# Fitting a minibinder to a YbaB/EbfC protein

How can a small protein cover a surface that is partly oily and partly charged? This site is built mostly from helices, with leucines and valines set among arginines, a glutamine and a histidine. Nonpolar side chains gain from being buried, whereas polar ones need partners to replace the water they lose.

The target is a YbaB/EbfC family nucleoid-associated protein from Actinomycetes: MQDLDSGPRPPRLDHERLRTNLLTVQQELGRVRATADSDDGLVSATVGGRGELLDLVLDPRIYRSTDSTALAETILGTVRDAVELAADEAFELTRDVLSAKATRDRADLAFDPLLEQLDRGGRP

The starting design is an 85-residue minibinder: SAEATYQILKQALNLLIDIYDRVFGGNAPSEEEVRQMTEKYKEIAKEAVREAGGDEELPMVDEAFEDFEEVALEFWEVLVEDAAN

Predicted complex (target, then binder):
């Protein structure tokens, strides 16, 4: 049964949908994972959203070289690449929510300024 | 770092959810309280970053929440106005 004391009104902000969307983004942020491969395909690194190394796969062909310094640098570079991809996914999750906020229900929310600042890397 | 970015985003979302829950739970914060809440979540983020050994990135957290305070205030204004109607 509908409450009629105010009569029909323009659509309002959908409060339950807004809160649910914020919680969903928070949950997805906690599940972020990204994998990067070295240029030669011999190193693969997977990290979580906090940059924590979850998996490191080394192709046996790495043993064809004795240059351990070069291998270590490749591993570090691959991990850094994976960390950057995880950060990109975090921004993309937020961007998708903001695109969904362009829907009729959430068009008025100003969530973008924080995300743009983080995307710019704290630009002065 | 990934930890600083993660904590900033996590605590920013927690701030917005907290503002929402107060406005629609019949305990809407004042403008001053929103600023205090922003400071609270900033400090939670900084503590988490500090625990992870990221002291060099604490200024990044400060800067992000300085900008985010404006977002939180705009979010709060929209919610308070909507709740009044």
């Amino acid at each position: 049964m509908q409450d009629l004391d105010s009569g029909p009104r323009p659509p309002r902000l959908d409060h339950e949908r807004l809160r649910t969307n914020l919680l969903t983004v928070q949950q997805e942020l906690g599940r972020v994972r990204a994998t990067a491969d070295s240029d030669d395909g011999l190193v693969s690194a997977t990290v979580g959203g906090r940059g924590e190394l979850l998996d490191l796969v080394l192709d046996p062909r790495i043993y064809r070289s004795t240059d351990s310094t070069a291998l270590a640098e490749t591993i570090l570079g691959t991990v850094r690449d994976a960390v950057e991809l995880a950060a990109d996914e975090a921004f993309e999750l937020t961007r998708d929510v903001l695109s969904a906020k362009a829907t009729r229900d959430r068009a008025d929310l100003a969530f973008d300024p924080l995300l743009e600042q983080l995307d710019r890397g704290g630009r002065p | 770092s990934a930890e600083a970015t993660y904590q900033i985003l996590k605590q920013a979302l927690n701030l917005l959810i907290d503002i929402y829950d107060r406005v629609f739970g019949g305990n809407a914060p004042s403008e001053e309280e929103v600023r205090q809440m922003t400071e609270k979540y900033k400090e939670i983020a900084k503590e988490a970053v500090r625990e992870a050994g990221g002291d060099e990135e604490l200024p990044m957290v400060d800067e992000a929440f300085e900008d985010f305070e404006e977002v939180a205030l705009e979010f709060w204004e929209v919610l308070v106005e909507d709740a009044a109607n």

All structures and binding outcomes here are computed, not measured. Each trial makes one or two replacements in the best binder so far, called the incumbent.

## The edges near target His15 and Arg50

Trial 1. Do N14D and F24I together bring stronger binding than the starting design has?

Result: No, predicted binding is about the same, and neither is kept. Both lie in the binder's first helix. Asp14 hydrogen-bonds to target Gln26 as Asn14 does, and Ile24 takes over from Phe24 against target His15. Each new side chain seems able to do its predecessor's job.

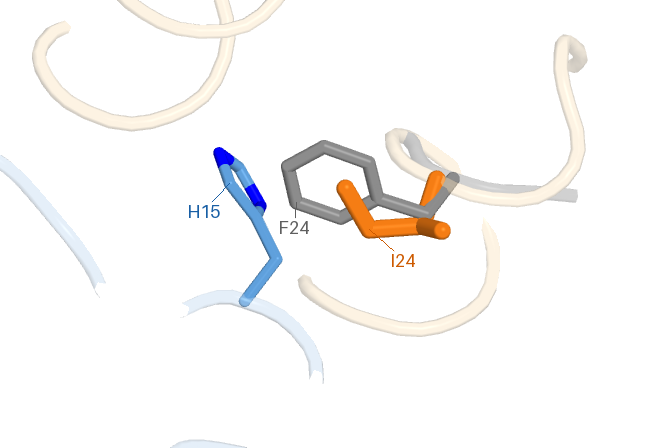
F24I beside target His15, with the old binder laid onto the new pose and, as in all close-ups, the old side chain gray, the new one orange and target residues blue. Throughout, dashed lines are the polar contacts of just the one model drawn; only those that persist from model to model count as bonds in the text.

Trial 2. Would Y6L with D21R tighten or loosen the grip on the target?

Result: Loosen it greatly, by prediction, so both are dropped. In the incumbent, Tyr6 lies against target Leu29 and Arg50, and Asp21 forms a salt bridge with target Arg19. The variant cannot be placed reliably on the target. Losing the ring could be responsible, as could setting one arginine opposite another.

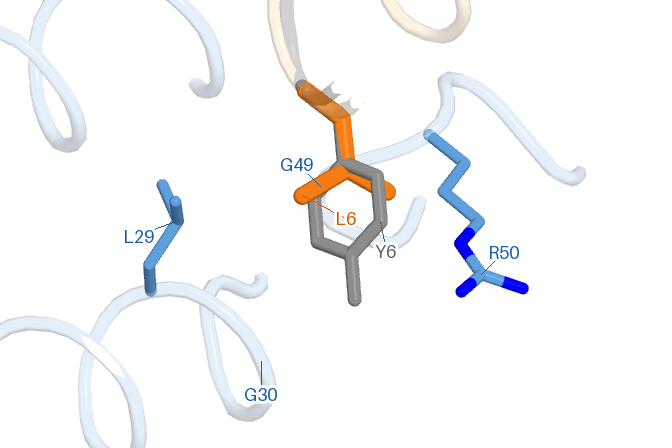
Y6L near target Leu29, Gly30, Gly49 and Arg50, with the variant laid onto the earlier design's pose.

Trial 3. Does Q7W weaken or strengthen the association?

Result: It is predicted to do neither, and Gln7 stays. The binder's glutamine only grazes Arg50, in a target loop, while tryptophan rests against it. Aromatic rings often pair well with arginine, but this added contact brings no evident benefit.

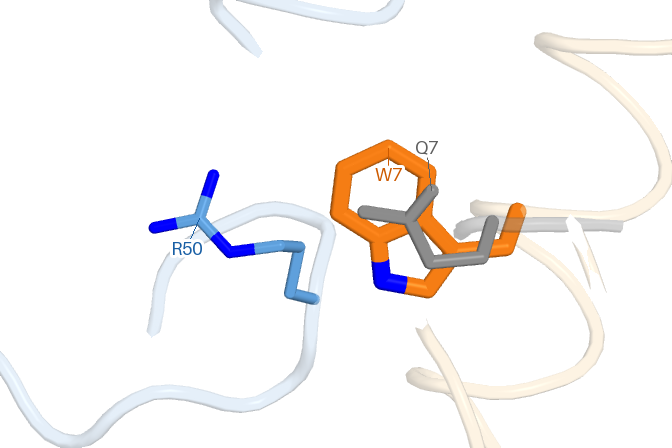
Q7W beside target Arg50.

## Along the binder's first helix

Trial 4. What would you expect from I17L combined with E57Y?

Result: Expect stronger binding; this variant becomes the incumbent. Leu17 sits against target Leu22 and Leu23, just as Ile17 does. Position 57, in the binder's third helix, has no lasting contact with the target as either residue. Leucine generally suits a helix better than isoleucine, but the contacts do not explain the gain, and neither replacement can claim it alone.

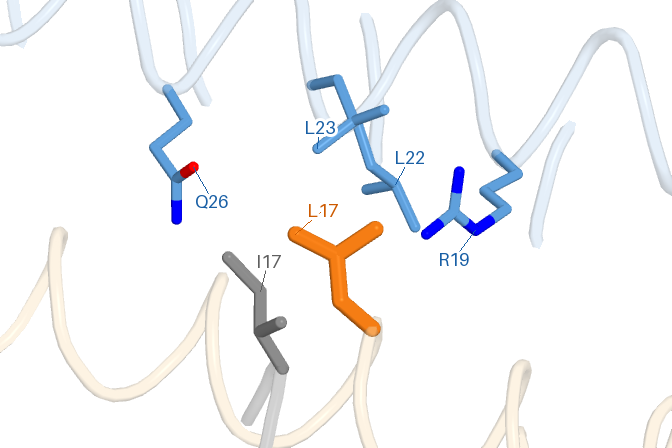
I17L among target Arg19, Leu22, Leu23 and Gln26.

Trial 5. Is a variant with S1T and L9S better, worse or tied?

Result: Far worse in the prediction, and it is discarded. Binder Leu9 nestles among target Leu29, Ala90 and Thr94, whereas Ser9 reaches only Leu29, and the binder shifts. At the chain's tip, Thr1 brushes target Val83, where Ser1 has no steady partner. A small polar residue probably leaves the nonpolar pocket underfilled, though S1T may share the blame.

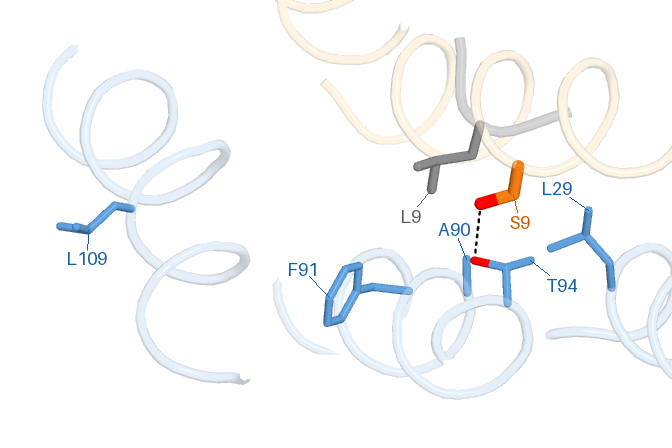
L9S among target Leu29, Ala90, Phe91, Thr94 and Leu109.

Trial 6. Does E3A bind more strongly than the incumbent?

Result: No, computed binding roughly matches, and Glu3 remains. This glutamate lies against target Arg50 and forms a salt bridge with it, while alanine hardly reaches it. The bridge appears dispensable, perhaps because water competes for both charges.

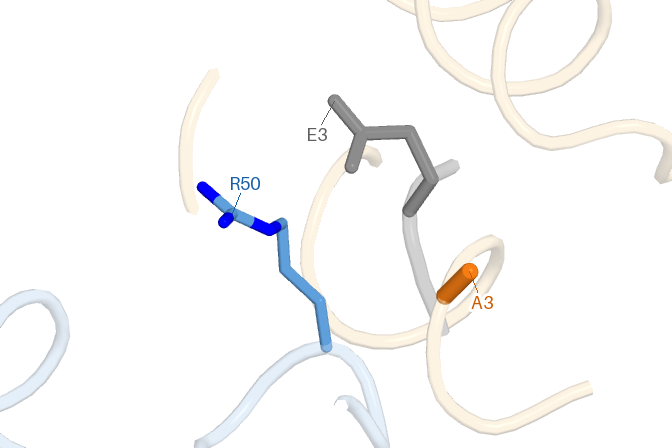
E3A beside target Arg50.

Trial 7. Would Y6I tighten or loosen the grip?

Result: Loosen it, according to the model, so Tyr6 stays. The tyrosine spans target Leu29, Gly49 and Arg50. Isoleucine keeps Gly49 but otherwise meets target Ala87 and Ala90. As the binder moves, its Glu3 loses Arg50 and its Leu13 loses target Gln26. A short, branched side chain seems a poor substitute for a broad ring here.

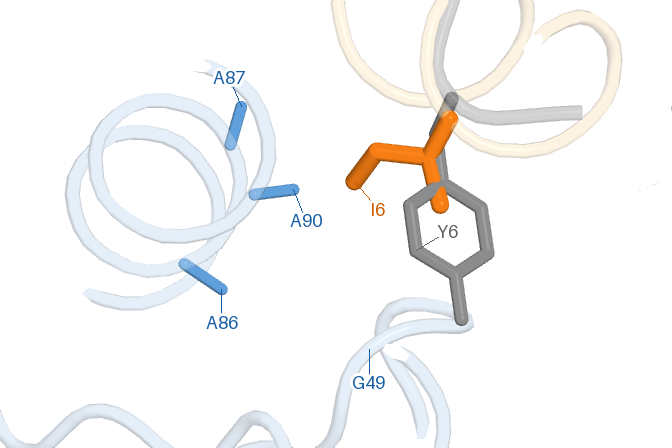
Y6I near target Gly49, Ala86, Ala87 and Ala90, with the old binder laid onto the new pose.

Trial 8. Does L9M with F68D weaken or strengthen the association?

Result: Neither, in the prediction, and the incumbent stands. Met9 retains leucine's partners, target Leu29, Ala90 and Thr94, and adds Phe91. The pose adjusts, bringing binder Val71 against target Leu98. Position 68, in the third helix, has no steady target contact before or after. Flexible, nonpolar methionine appears to fill the pocket acceptably.

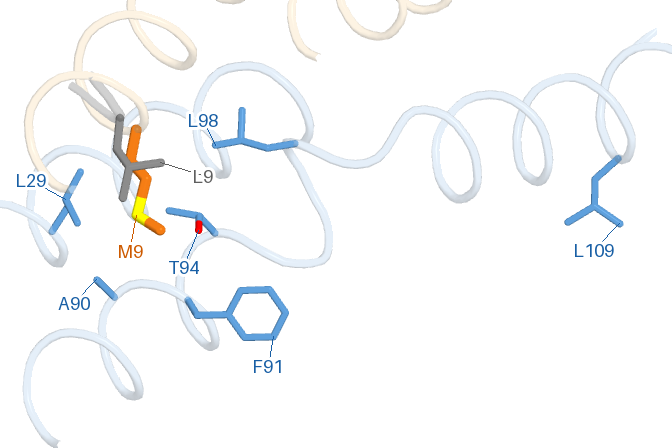
L9M among target Leu29, Ala90, Phe91, Thr94, Leu98 and Leu109.

Trial 9. What would you expect from S1I?

Result: Expect weaker binding; the replacement is dropped. Binder Ser1 has no regular partner, and isoleucine merely skims target Gly122. These contacts leave the loss unexplained. It does caution against blaming trial 5 wholly on position 9.

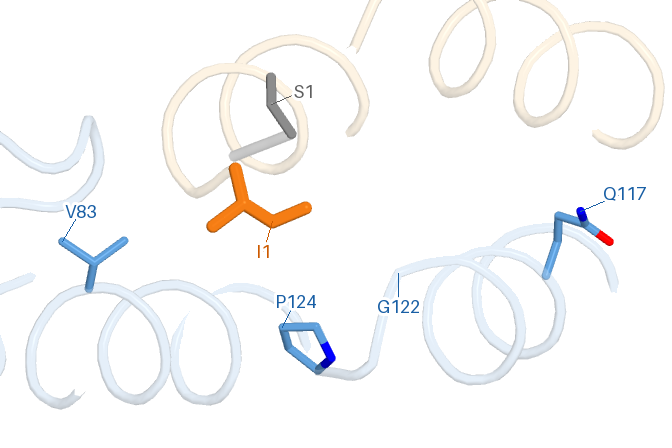
S1I near target Val83, Gln117, Gly122 and Pro124.

Trial 10. Is K10E better, worse or tied?

Result: Better, as computed, and it joins the incumbent. Binder Lys10 only brushes target Leu29, and Glu10 brushes Leu29 and Gln26, so direct contact changes little. Charge is a likelier explanation: in the starting design Lys10 lies close to the positive target Arg50, and glutamate would turn that repulsion into attraction.

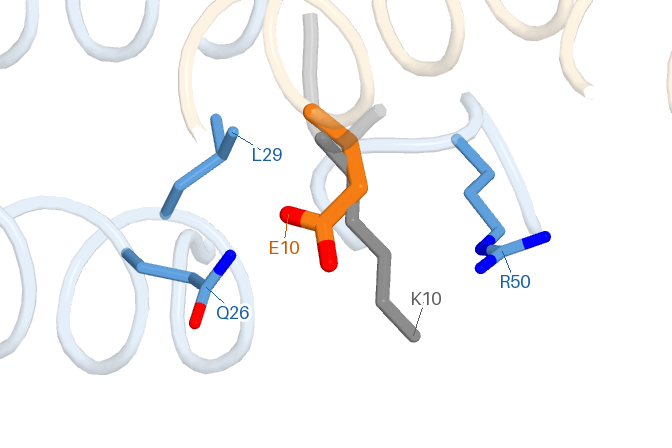
K10E near target Gln26, Leu29 and Arg50.

## Around target His15, Leu29 and Leu98

Trial 11. Do F24T and V71W bring stronger binding than the incumbent has?

Result: No, predicted binding weakens, and both are rejected. Thr24 largely gives up the contact that Phe24 makes with target His15. In the third helix, Val71 just reaches target Leu98, while Trp71 presses against it and hydrogen-bonds to its backbone. Lost cover over His15 may outweigh that gain, or tryptophan may be too bulky; the pair cannot tell us which.

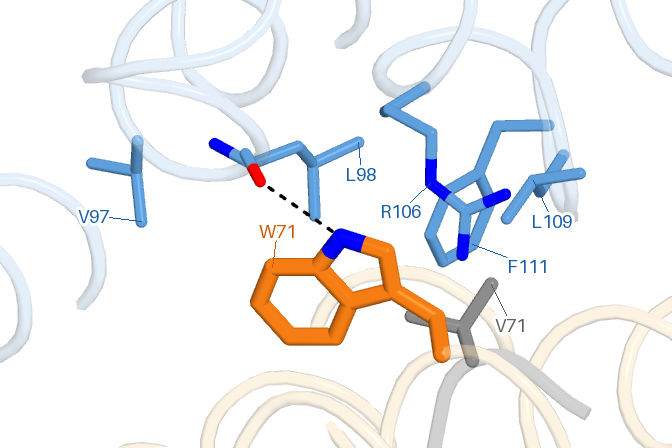
V71W among target Val97, Leu98, Arg106, Leu109 and Phe111.

Trial 12. Would Y6F tighten or loosen the grip?

Result: Likely neither, the model suggests, so Tyr6 is retained. Phenylalanine keeps target Leu29, Gly49 and Arg50 in a shifted pose, losing Gly30. Set beside Y6I, this implies that the ring matters more than its hydroxyl.

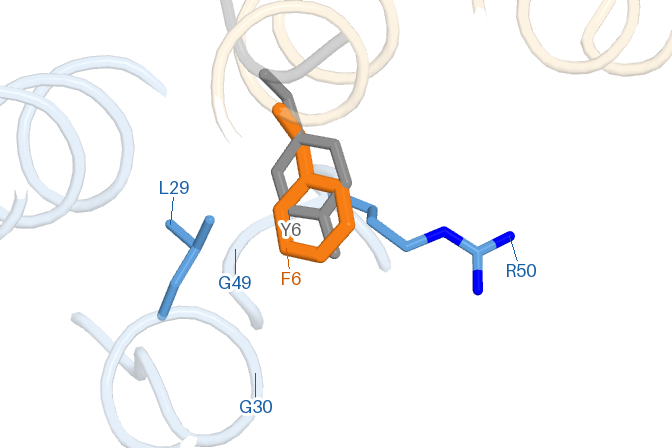
Y6F among target Leu29, Gly30, Gly49 and Arg50.

Trial 13. Does A12R with Y20H weaken or strengthen the association?

Result: It strengthens the predicted association, and both are carried forward. Arg12 lies against target Leu98 as Ala12 does, presumably using its nonpolar stem. Like Tyr20, His20 rests on target His15 and Arg19 and hydrogen-bonds to the His15 backbone. It gives up a bond to the backbone of target Glu16 and gains one to the His15 side chain.

The binder also resettles. Its Glu10 hydrogen-bonds to target Gln26, Val71 meets target Ser99, and Glu74 forms a salt bridge with target Arg104, while Glu3 and Tyr6 lose packing against Arg50 and Gly49 respectively. Either replacement, or the new seating they produce together, could account for the gain.

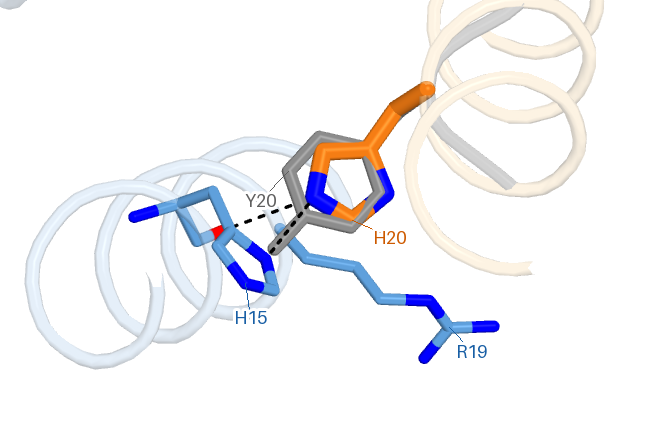
Y20H beside target His15 and Arg19, with the old binder laid onto the new pose.

## The target's leucines and the Arg50 loop

Trial 14. What would you expect from L17E together with F75W?

Result: Expect much weaker binding; neither is kept. Glu17 abandons target Leu22 and Leu23 for a salt bridge with Arg19 and a hydrogen bond to Gln26. In the third helix, Trp75 keeps Phe75's contact with target Leu18 but loses Thr103. The binder shifts, gaining contacts at the Arg50 loop while its Thr5 and Leu9 leave target Phe91, and Leu9 also leaves Leu29. The new polar bonds probably cannot repay the lost nonpolar packing, though the larger ring may contribute.

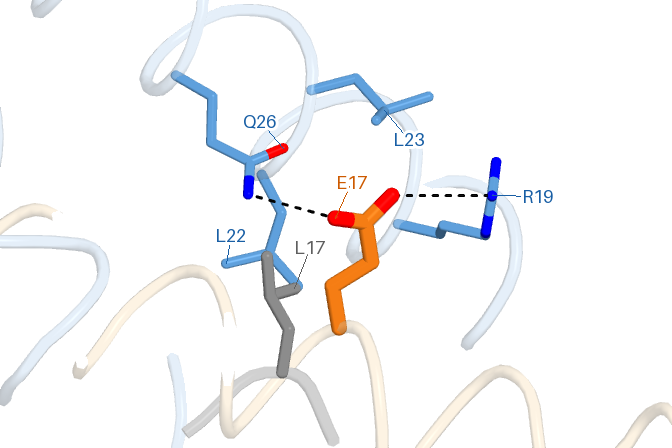
L17E among target Arg19, Leu22, Leu23 and Gln26.

Trial 15. Is L17I, which restores the original residue, better, worse or tied?

Result: A predicted tie, and Leu17 stays. Both side chains cover target Leu22 and Leu23, although binder Glu74 loses its bridge to target Arg104. Either shape seems to serve, which is further reason not to credit trial 4 to leucine alone.

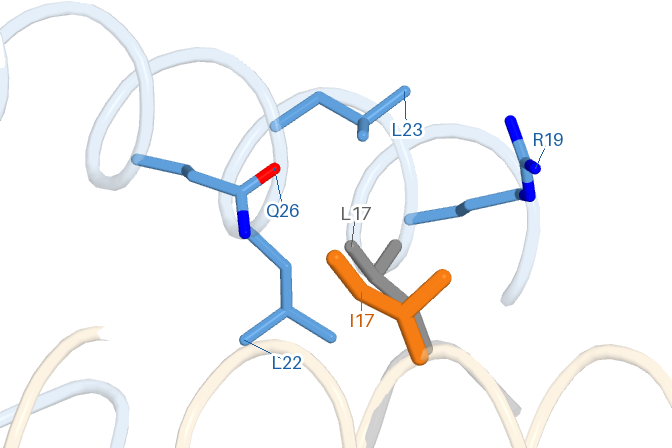
L17I among target Arg19, Leu22, Leu23 and Gln26.

Trial 16. Do A2L and E74D bring stronger binding than the incumbent has?

Result: No, modelled binding is about level, and the pair is set aside. Binder Ala2 contacts target Arg50, whereas Leu2 spreads across Gly49, Arg50, Gly51, Val83, Ala86 and Ala87. The shorter Asp74 loses the bridge to target Arg104, and binder Val78 leaves target Thr103. A gain and a loss may cancel, or both may be minor.

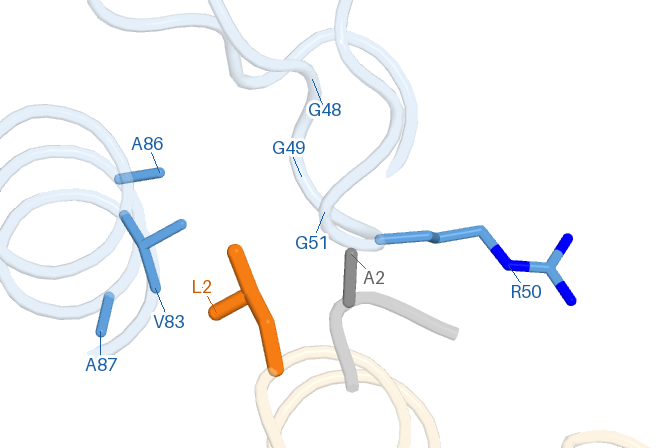
A2L among target Gly48, Gly49, Arg50, Gly51, Val83, Ala86 and Ala87.

Trial 17. Would L13I tighten or loosen the grip?

Result: Likely neither, by prediction, so Leu13 remains. Isoleucine keeps target Gln26 and Leu98 and trades Val25 for Leu22. One nonpolar neighbor seems to stand in for another.

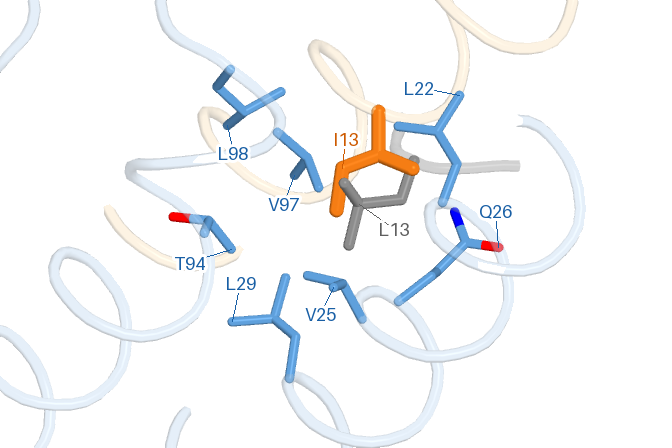
L13I among target Leu22, Val25, Gln26, Leu29, Thr94, Val97 and Leu98.

## What this interface asks of a binder

The best design comes from trial 13 and carries K10E, A12R, I17L, Y20H and E57Y. It is predicted to bind far better than the start, with a confidently modelled interface.

Its sequence is: SAEATYQILEQRLNLLLDIHDRVFGGNAPSEEEVRQMTEKYKEIAKEAVREAGGDEYLPMVDEAFEDFEEVALEFWEVLVEDAAN

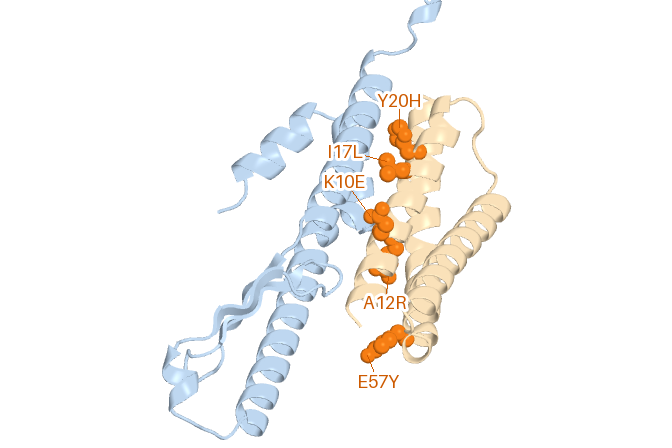
The whole final complex, with the target pale blue, the binder pale orange and side chains that differ from the start as orange spheres.

The predictions favor a nonpolar stripe along the binder's first helix. That means an aromatic ring at position 6 against target Leu29 and Arg50, leucine or methionine at 9 near Ala90 and Thr94, and leucine or isoleucine at 13 and 17 along the helix bearing Leu22, Leu23 and Val25. Phenylalanine or isoleucine at 24 covers target His15. From the third helix, Phe75 lies on target Leu18 and Thr103.

Around this stripe, they favor glutamate over lysine at binder position 10 and, as a pair, Arg12 by target Leu98 with His20 by His15. Binder Asp21 keeps its bridge to target Arg19, though it is never tested alone, while the bridges from Glu3 and Glu74 appear optional.

They argue against isoleucine at positions 1 and 6. Less certainly, because these come from paired replacements, they warn against polar residues at 9, 17 and 24, arginine at 21, and tryptophan at 71 or 75. Extra contacts alone do not reliably improve predicted binding, so preserve the nonpolar packing first and then match the charges around it.